Substitutions in a nanobody designed against RsbQ

A loop phenylalanine stood out at the binding site on the bacterial sigma factor SigB regulation protein RsbQ, lying near both hydrophobic and acidic helix residues. The binder was a 126-residue nanobody (VHH). Nothing was measured: all structures were computed, and all binding outcomes were inferred from them.

Target sequence: MKVVGAADGPVVMLAHGFGCDQTLWRGVTEILASRFRIVLFDHVGAGAADPAAWDAERYAHMSTYAADIVEIAQELDLTDVTLVGHSVASMMGVLAATAAPDRFTKLILLTPSPRYIDDGDYRGGFSAEDIDELLESLDSNYLGWSASMASVVVNAPDRPELENMWTASVCRTDPACARVFARTTFLSDNRADLPAVPVPTLIIDSARDSLAPPQVGRFVHEQIPGSVRMTLDVSGHCPQITAPELTAETIADFVRPS

Starting binder: QVQLQESGGGLVQAGGSLRLSCAASERLLKLFIFGWFRQGPGKEREFAAAINWSRGSTYYADSVKGRFTISRDNDKNTVYLQMNSLKPDDTAVYYCAARFITYSYDYGDEEYVHYWGQGTQVTVSS

Predicted starting complex, target first:
Amino acid sequence: MKVVGAADGPVVMLAHGFGCDQTLWRGVTEILASRFRIVLFDHVGAGAADPAAWDAERYAHMSTYAADIVEIAQELDLTDVTLVGHSVASMMGVLAATAAPDRFTKLILLTPSPRYIDDGDYRGGFSAEDIDELLESLDSNYLGWSASMASVVVNAPDRPELENMWTASVCRTDPACARVFARTTFLSDNRADLPAVPVPTLIIDSARDSLAPPQVGRFVHEQIPGSVRMTLDVSGHCPQITAPELTAETIADFVRPS
Amino acid sequence: QVQLQESGGGLVQAGGSLRLSCAASERLLKLFIFGWFRQGPGKEREFAAAINWSRGSTYYADSVKGRFTISRDNDKNTVYLQMNSLKPDDTAVYYCAARFITYSYDYGDEEYVHYWGQGTQVTVSS
């Protein structure tokens, strides 16, 4: 884990999603560092995390990642933390903030989805068969999958260096860990966890997101009591990469309204 | 990374047939839905047909249903549009497109198209 920024500033903890690591927050941290104390980390199984900490059975459950988030805050003796979760880490953040509301006093969900697979009237955006195909493609050809998904996830065709950043991050991840993390992500259902969120919550979503379509952000907003939703006029699943200034400003305004 | 190249356009008499081809430059795998859009003279670009690569399921705009057939060849990484019973109103530039397998979106929503071909002209004379 890494702590940067203003030592006396409000604490912001940034949790990366699937395929990412802490380095993909750089654009946001450069903007926030003058005002906030920023906590960065890599999930077990990602980035520079200790390989010895990996356990495929434990890390097949989203609650394990959420418990690690709480543990980092405990080890650093942090309170009044704003927890920012990107993608699947949004749901890890829901679980962590519900478990430790004395530490995590605000929650920001960046491009969240509580469930990818459609269910009756719920429109997650994918059929079960689509998710099976997604996971099978990852299993059979991890590098090919990574290259194909960069344009979908980042969706910045005019800025291929940003898509390459995401691809490079995925390629640094052990494929065995990635397989488990992807299943933890794409087969999850956290809809029942949303009404229990006990802290002020901001939802930041993208107007055009192939993984978390707008009806999903609307659902999360409707289910979390008192939450605020900000839909950014951007494309892609990673506004922290493609629109770091707008993303950082939106985070900052919620953490400390002027 | 992914390029889509259309071929098979041309001039045809009303009532005739053409087959369009769209070759992918790389394995655009079973994670994508492939389709055809068209733009007639002075008109907005509109959806014509789509195929889920993995499952083979097909979708058609009402204006082409029953006359157009979309298909794919897994060995050649190629999508085809067989156009039968052509009408002058079918005159358009036809664009191959590929989008992610997110099923619950309107296939006609161009904002979710990730890759476009350059287009091929189809002209139907009366």

Numbering ran sequentially along each chain, without an antibody scheme. All substitutions were in the binder, and each mutant was built from and compared with the running best, initially the starting design.

1. The mutant combined p.Leu31Tyr in CDR1 with p.Ser104Glu in CDR3. Leu31 had rested against target Glu133, Leu134 and Ser137, while Ser104 only grazed Gly125. The calculation strongly disfavored the pair and gave no reliable complex. Added bulk or negative charge near an acidic surface may have been responsible.

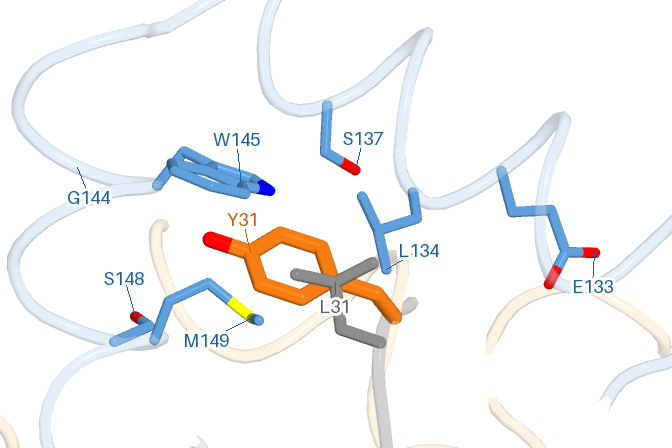
The p.Leu31Tyr substitution is shown near Glu133, Leu134 and Ser137, with the old side chain gray, the new one orange and target residues blue. Throughout, dashed lines are the polar contacts of just the one model drawn; the text follows the consensus of the predictions, so the two can differ.

2. In CDR3, p.Thr102Asn replaced a threonine that touched target Gly125 and hydrogen-bonded to the Ser210 backbone. Predicted affinity was higher, and this became the running best. Asn102 kept both interactions and reached Phe126. Binder Tyr103 gained contacts with Asp118 and Phe126, and Ser104 with Pro213, although Tyr112 left Ser210. The longer amide probably seated CDR3 better between the target loops.

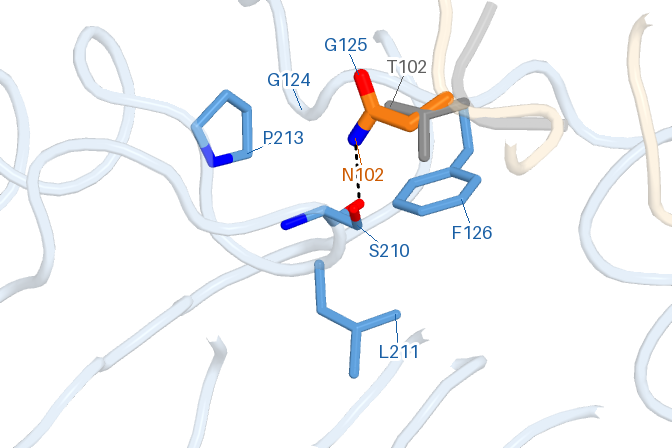
The p.Thr102Asn substitution is shown with target Gly125, Phe126 and Ser210.

3. The CDR3 substitution p.Phe100Leu changed a ring nestled among target Phe126, Leu134, Met149, Val152, Ser210 and Leu211. It was predicted to impair binding. Leu100 no longer reached Leu134 or Leu211, and neighboring contacts shifted. Leucine was apparently too small to fill this hydrophobic pocket.

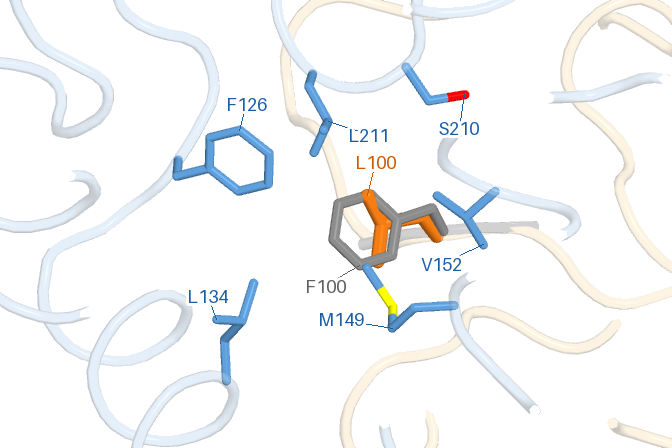
The p.Phe100Leu substitution is shown with target Phe126, Leu134, Met149 and Leu211.

4. Here p.Leu28Met accompanied p.Phe100Asn. Leu28 of CDR1 had lain against target Ser137, Gly144 and Trp145, and Phe100 in the pocket. The mutant was expected to be a much weaker binder, and its placement was uncertain. Burying a small polar amide was the likelier cause, though neither change was tested alone.

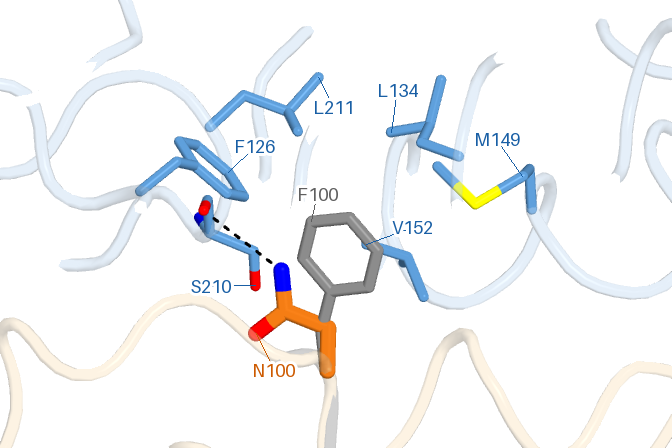
The p.Phe100Asn substitution is shown with target Phe126, Met149 and Val152.

5. On its own, p.Leu28Asn altered the leucine beside target Ser137, Gly144 and Trp145. Predicted affinity was essentially unchanged, and the running best stayed. Asn28 hydrogen-bonded to Ser148 and the Gly144 backbone, which plausibly offset the lost nonpolar contact.

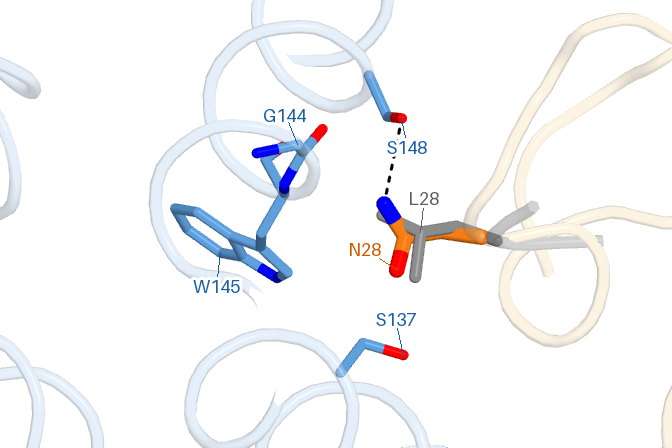
The p.Leu28Asn substitution is shown with target Gly144, Trp145 and Ser148.

6. This mutant carried p.Lys30Glu, p.Phe100Met and p.Tyr105Lys. Lys30 had touched target Glu133, and Phe100 had occupied the pocket. Tyr105 had hydrogen-bonded to the Asp209 backbone and leaned on Pro213 and Pro214. Predicted affinity was far lower, with no dependable binding mode. Repulsion from Glu133 or the loss of either ring could have contributed.

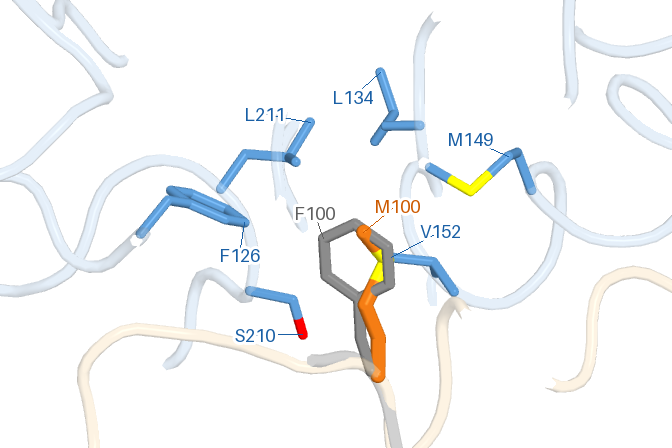
The p.Phe100Met variant is laid onto the earlier design's pose, near target Phe126, Leu134 and Met149.

7. CDR3 received p.Phe100Val, p.Tyr103Ser and p.Tyr112Trp. Phe100 had filled the pocket, and Tyr112 had touched target Arg208. Tyr103 had contacted Phe126 and hydrogen-bonded to Asp118 and the Gly125 backbone. The calculation disfavored the combination. Ser103 kept those bonds and Trp112 met Asp209, Ser210 and Pro214, but Val100 reached only Met149 and Val152, and binder Asn102 lost its bond to Ser210. An underfilled pocket was a plausible explanation.

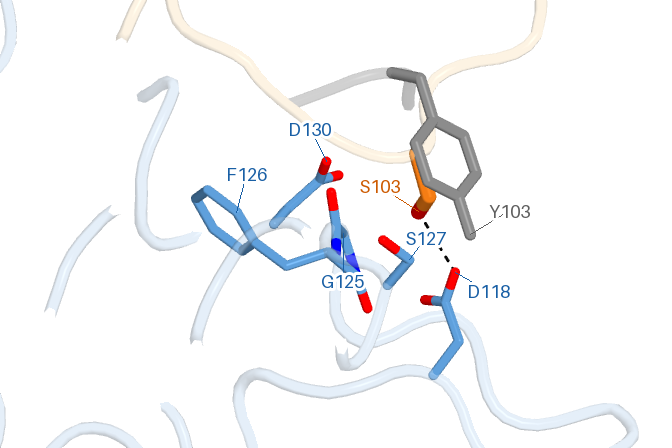
The p.Tyr103Ser substitution is shown with target Asp118, Gly125 and Phe126.

8. The pair p.Phe100Tyr and p.Tyr112Trp changed the pocket residue and the tyrosine beside target Arg208. It was predicted to impair binding severely, and no credible complex emerged. Because mutant 7 had formed a modelled interface with Trp112, suspicion fell on the Tyr100 hydroxyl, which may have been crowded or unpaired in the pocket.

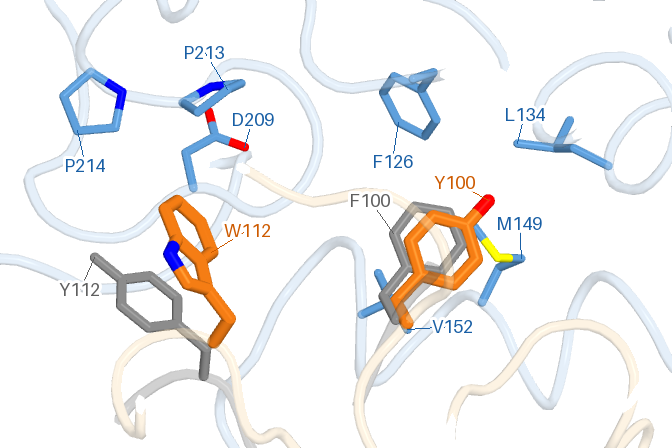
The p.Phe100Tyr and p.Tyr112Trp substitutions are shown with target Phe126, Met149, Asp209 and Pro214.

9. In CDR3, p.Ile101Lys was joined by p.Tyr103Arg. Ile101 had contacted target Phe126 and Asp130, and Tyr103 had engaged Asp118, Gly125 and Phe126. The mutant was expected to be a stronger binder and became the running best. Lys101 formed salt bridges with Asp130 and Glu133. Arg103 formed one with Asp118 while keeping the backbone bond to Gly125. Charge complementarity probably explained the gain, though the two contributions could not be separated.

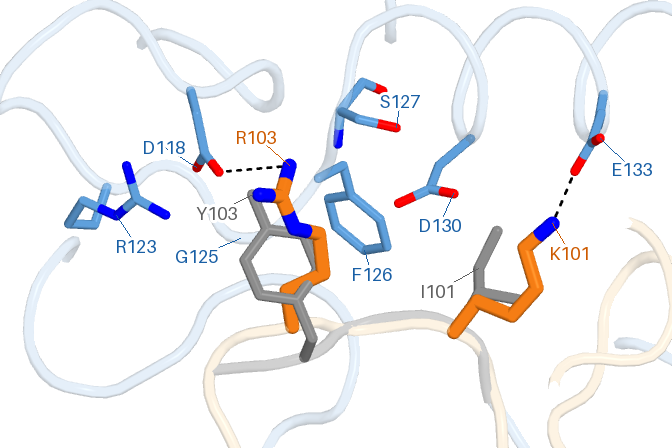
The p.Tyr103Arg and p.Ile101Lys substitutions are shown with target Asp118, Asp130 and Glu133.

10. The substitutions were p.Phe100Lys, p.Ser104Tyr and p.Tyr105Phe. Phe100 had sat in the pocket, Ser104 had hydrogen-bonded to target Gln215, and Tyr105 to the Asp209 backbone. The calculation heavily disfavored this mutant and could not place it reliably. A charge in the hydrophobic pocket was probably costly, and both hydrogen bonds were also put at risk.

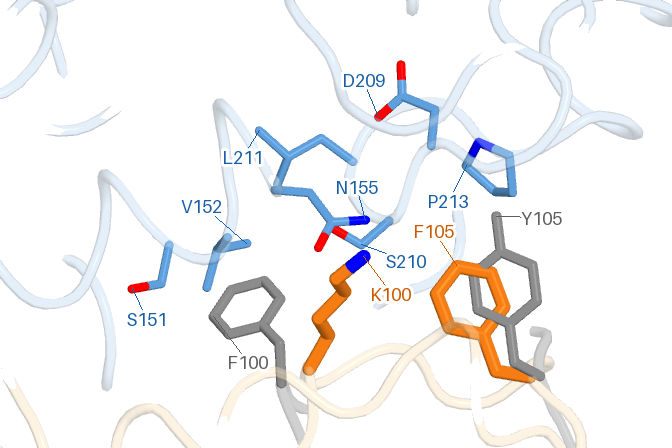
The p.Phe100Lys and p.Tyr105Phe substitutions are shown with target Val152, Asp209, Leu211 and Pro213.

11. This mutant paired p.Lys30Leu with p.His114Tyr. Lys30 had only skimmed target Glu133, Glu136 and Ser137. His114 of CDR3 had touched Val152 and hydrogen-bonded to Ser210 and the Ser151 backbone. Predicted affinity fell sharply. Leu30 made little contact, and Tyr114 reached Asn155 but lost the Ser151 bond. Binder Leu28 and Phe32 also parted from Ser137 and Ser148, respectively. These modest changes did not fully explain so large a drop.

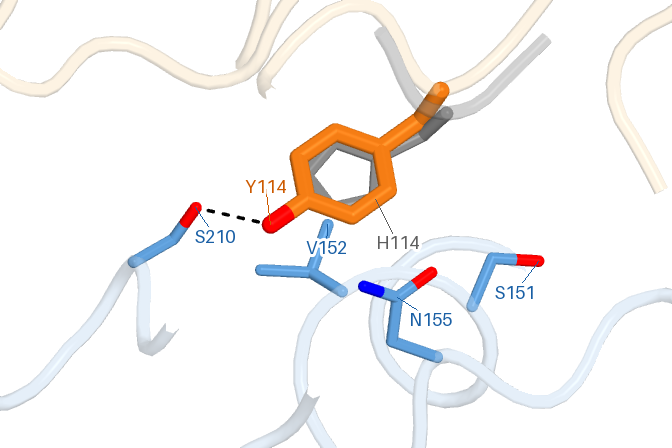
The p.His114Tyr substitution is shown with target Ser151, Val152, Asn155 and Ser210.

12. The substitution p.Leu28Asn recurred, now alongside Lys101 and Arg103, where Leu28 still touched target Ser137, Gly144 and Trp145. The calculation showed no clear preference, so it was not retained. Asn28 hydrogen-bonded to Ser137, Ser148 and the Gly144 backbone, again suggesting an even trade of nonpolar for polar contact.

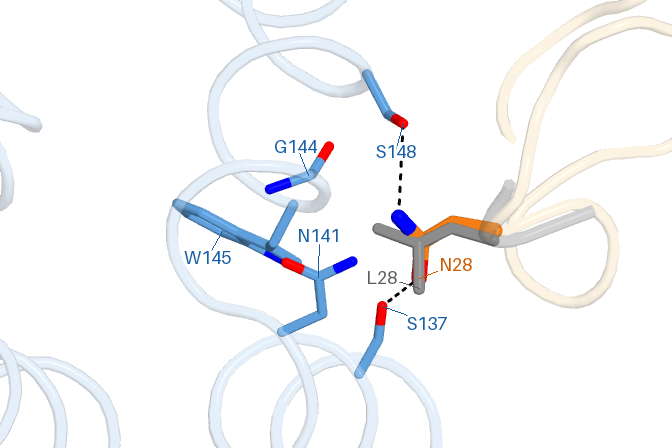
The p.Leu28Asn substitution is shown with target Ser137, Gly144 and Ser148.

13. Together, p.Phe32Asp, p.Phe100Ala and p.Tyr105Asn replaced rings that had covered target Ser148 and Val152, the pocket, and Pro213 and Pro214, respectively. A far weaker binder was expected, and no trustworthy complex was obtained. The combined loss of hydrophobic surface was the probable reason.

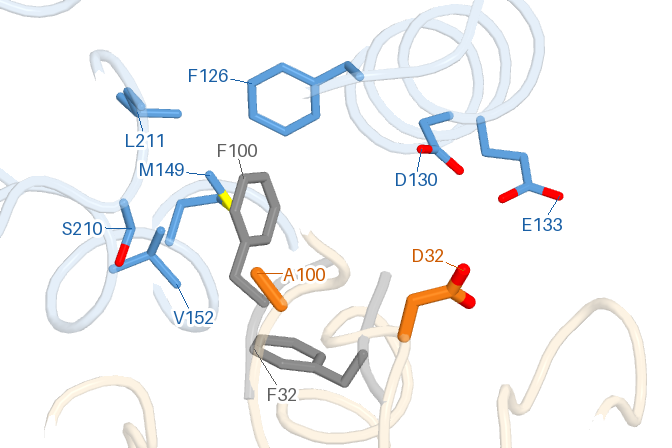
The p.Phe100Ala and p.Phe32Asp variant is laid onto the earlier design's pose, near target Phe126, Met149 and Val152.

14. The mutant introduced p.Lys101Arg, p.Asn102Thr and p.Arg103Tyr, the latter two restoring starting residues. Lys101 had paired with target Asp130 and Glu133, Asn102 with the Ser210 backbone, and Arg103 with Asp118 and Gly125. The set was predicted to impair binding greatly. Arg101 kept a salt bridge only to Asp130, Thr102 lacked the Ser210 bond, and Tyr103 merely brushed Gly125. Binder Ser104 also lost Pro213 and Gln215, suggesting that this stretch of CDR3 had loosened.

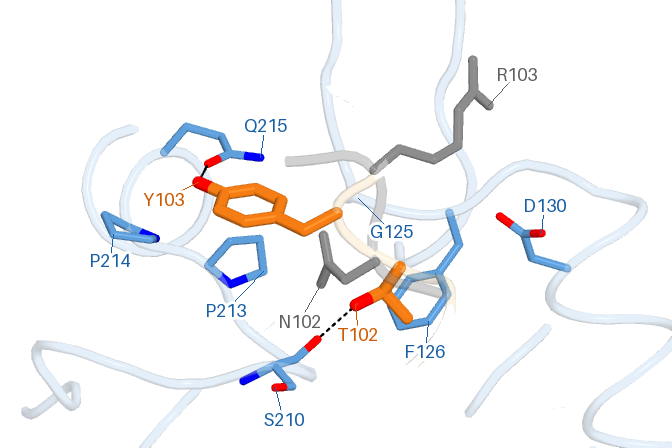
The p.Arg103Tyr and p.Asn102Thr substitutions are shown with target Gly125, Phe126 and Ser210.

15. Glutamines entered through p.Leu28Gln and p.Tyr112Gln. Leu28 had contacted target Ser137, Gly144 and Trp145, and Tyr112 had contacted Arg208. Predicted affinity stayed about level, and the running best remained. Gln28 hydrogen-bonded to Ser137 and touched Ser148, while Gln112 made only faint contact. Both positions seemed tolerant, unless their effects cancelled.

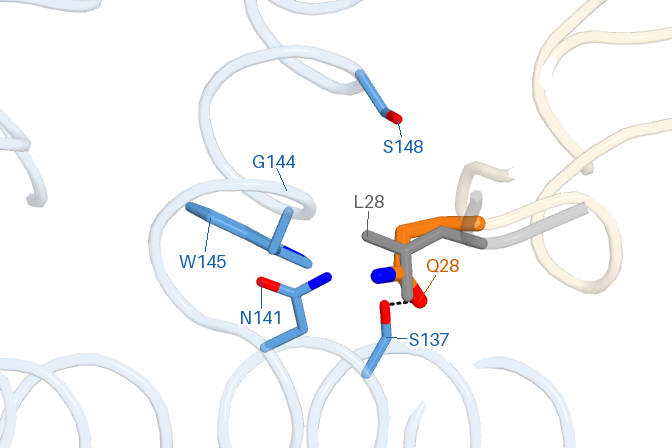
The p.Leu28Gln substitution is shown with target Ser137, Trp145 and Ser148.

16. Here p.Leu31Phe came with p.Lys101Arg. Leu31 had rested on target Leu134 and Ser137, and Lys101 had bridged Asp130 and Glu133. The pair was strongly disfavored by the calculation. Arg101 kept both salt bridges and Phe31 additionally reached Trp145, but binder Leu28 lost Ser137, Gly144 and Trp145. The ring may have displaced its neighbor, although a cost from arginine could not be excluded.

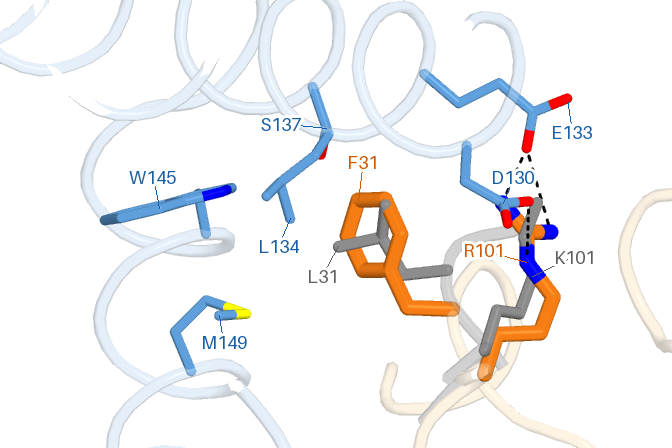
The p.Leu31Phe and p.Lys101Arg substitutions are shown with target Asp130, Glu133, Leu134 and Trp145.

17. This mutant combined p.Arg27Phe, p.Leu28Ile and p.His114Asn. Arg27 of CDR1 had lightly touched target Asn141, Gly144, Ala147 and Ser148. Leu28 had contacted Ser137, Gly144 and Trp145, and His114 had engaged Ser151, Val152 and Ser210. The set was predicted to improve binding and became the running best. Phe27 only grazed Ser148, Ile28 met Asn141 and Gly144 and bonded to Ser148 through its backbone, and Asn114 kept the histidine's partners. Binder Lys30 settled against Glu133 and Ser137, and Arg55 of CDR2 exchanged Glu129 for Glu133. CDR1 may have fitted better, but no single substitution could be credited.

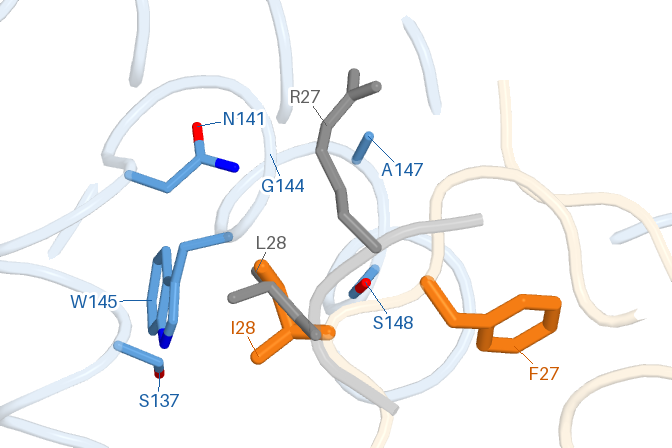
The p.Leu28Ile and p.Arg27Phe substitutions are shown with target Asn141, Gly144 and Ser148.

Mutant 17 was the best design overall, with a confidently modelled interface and a predicted affinity far above that of the start. It carried p.Arg27Phe, p.Leu28Ile, p.Ile101Lys, p.Thr102Asn, p.Tyr103Arg and p.His114Asn.

Final binder: QVQLQESGGGLVQAGGSLRLSCAASEFILKLFIFGWFRQGPGKEREFAAAINWSRGSTYYADSVKGRFTISRDNDKNTVYLQMNSLKPDDTAVYYCAARFKNRSYDYGDEEYVNYWGQGTQVTVSS

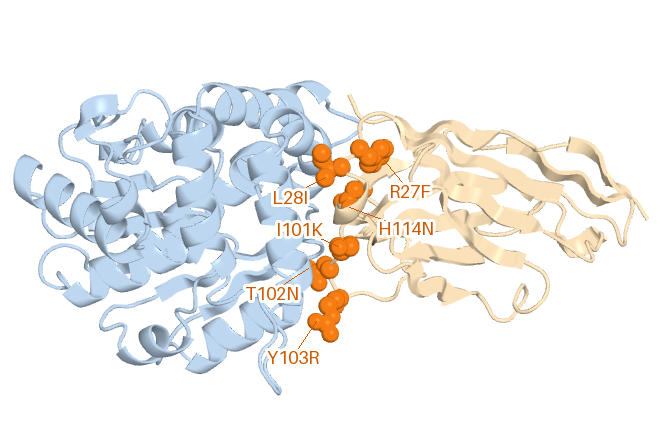
The whole final complex is shown with the target pale blue, the binder pale orange and side chains differing from the start as orange spheres.

The predictions favored phenylalanine at binder position 100, in the target pocket formed by Phe126, Leu134, Met149, Val152 and Leu211. Every mutant replacing it fared worse, though only leucine was tested alone. Around it, they favored positive charge facing target Asp118, Asp130 and Glu133, supplied by binder Arg103, Lys101 and Arg55. Compact amides at binder positions 102 and 114 suited target Ser210, while Ser104 and Tyr105 held the adjoining loop. In CDR1, Leu31 and Phe32 covered target Leu134 and Val152. Position 28 accepted aliphatic or amide side chains, and position 112 also appeared permissive.

The calculations argued against smaller, polar or charged residues at position 100. On the weaker evidence of combined substitutions, they also disfavored aromatic residues at 31 and 114, arginine at 101, and new acidic residues near the target's acidic surface.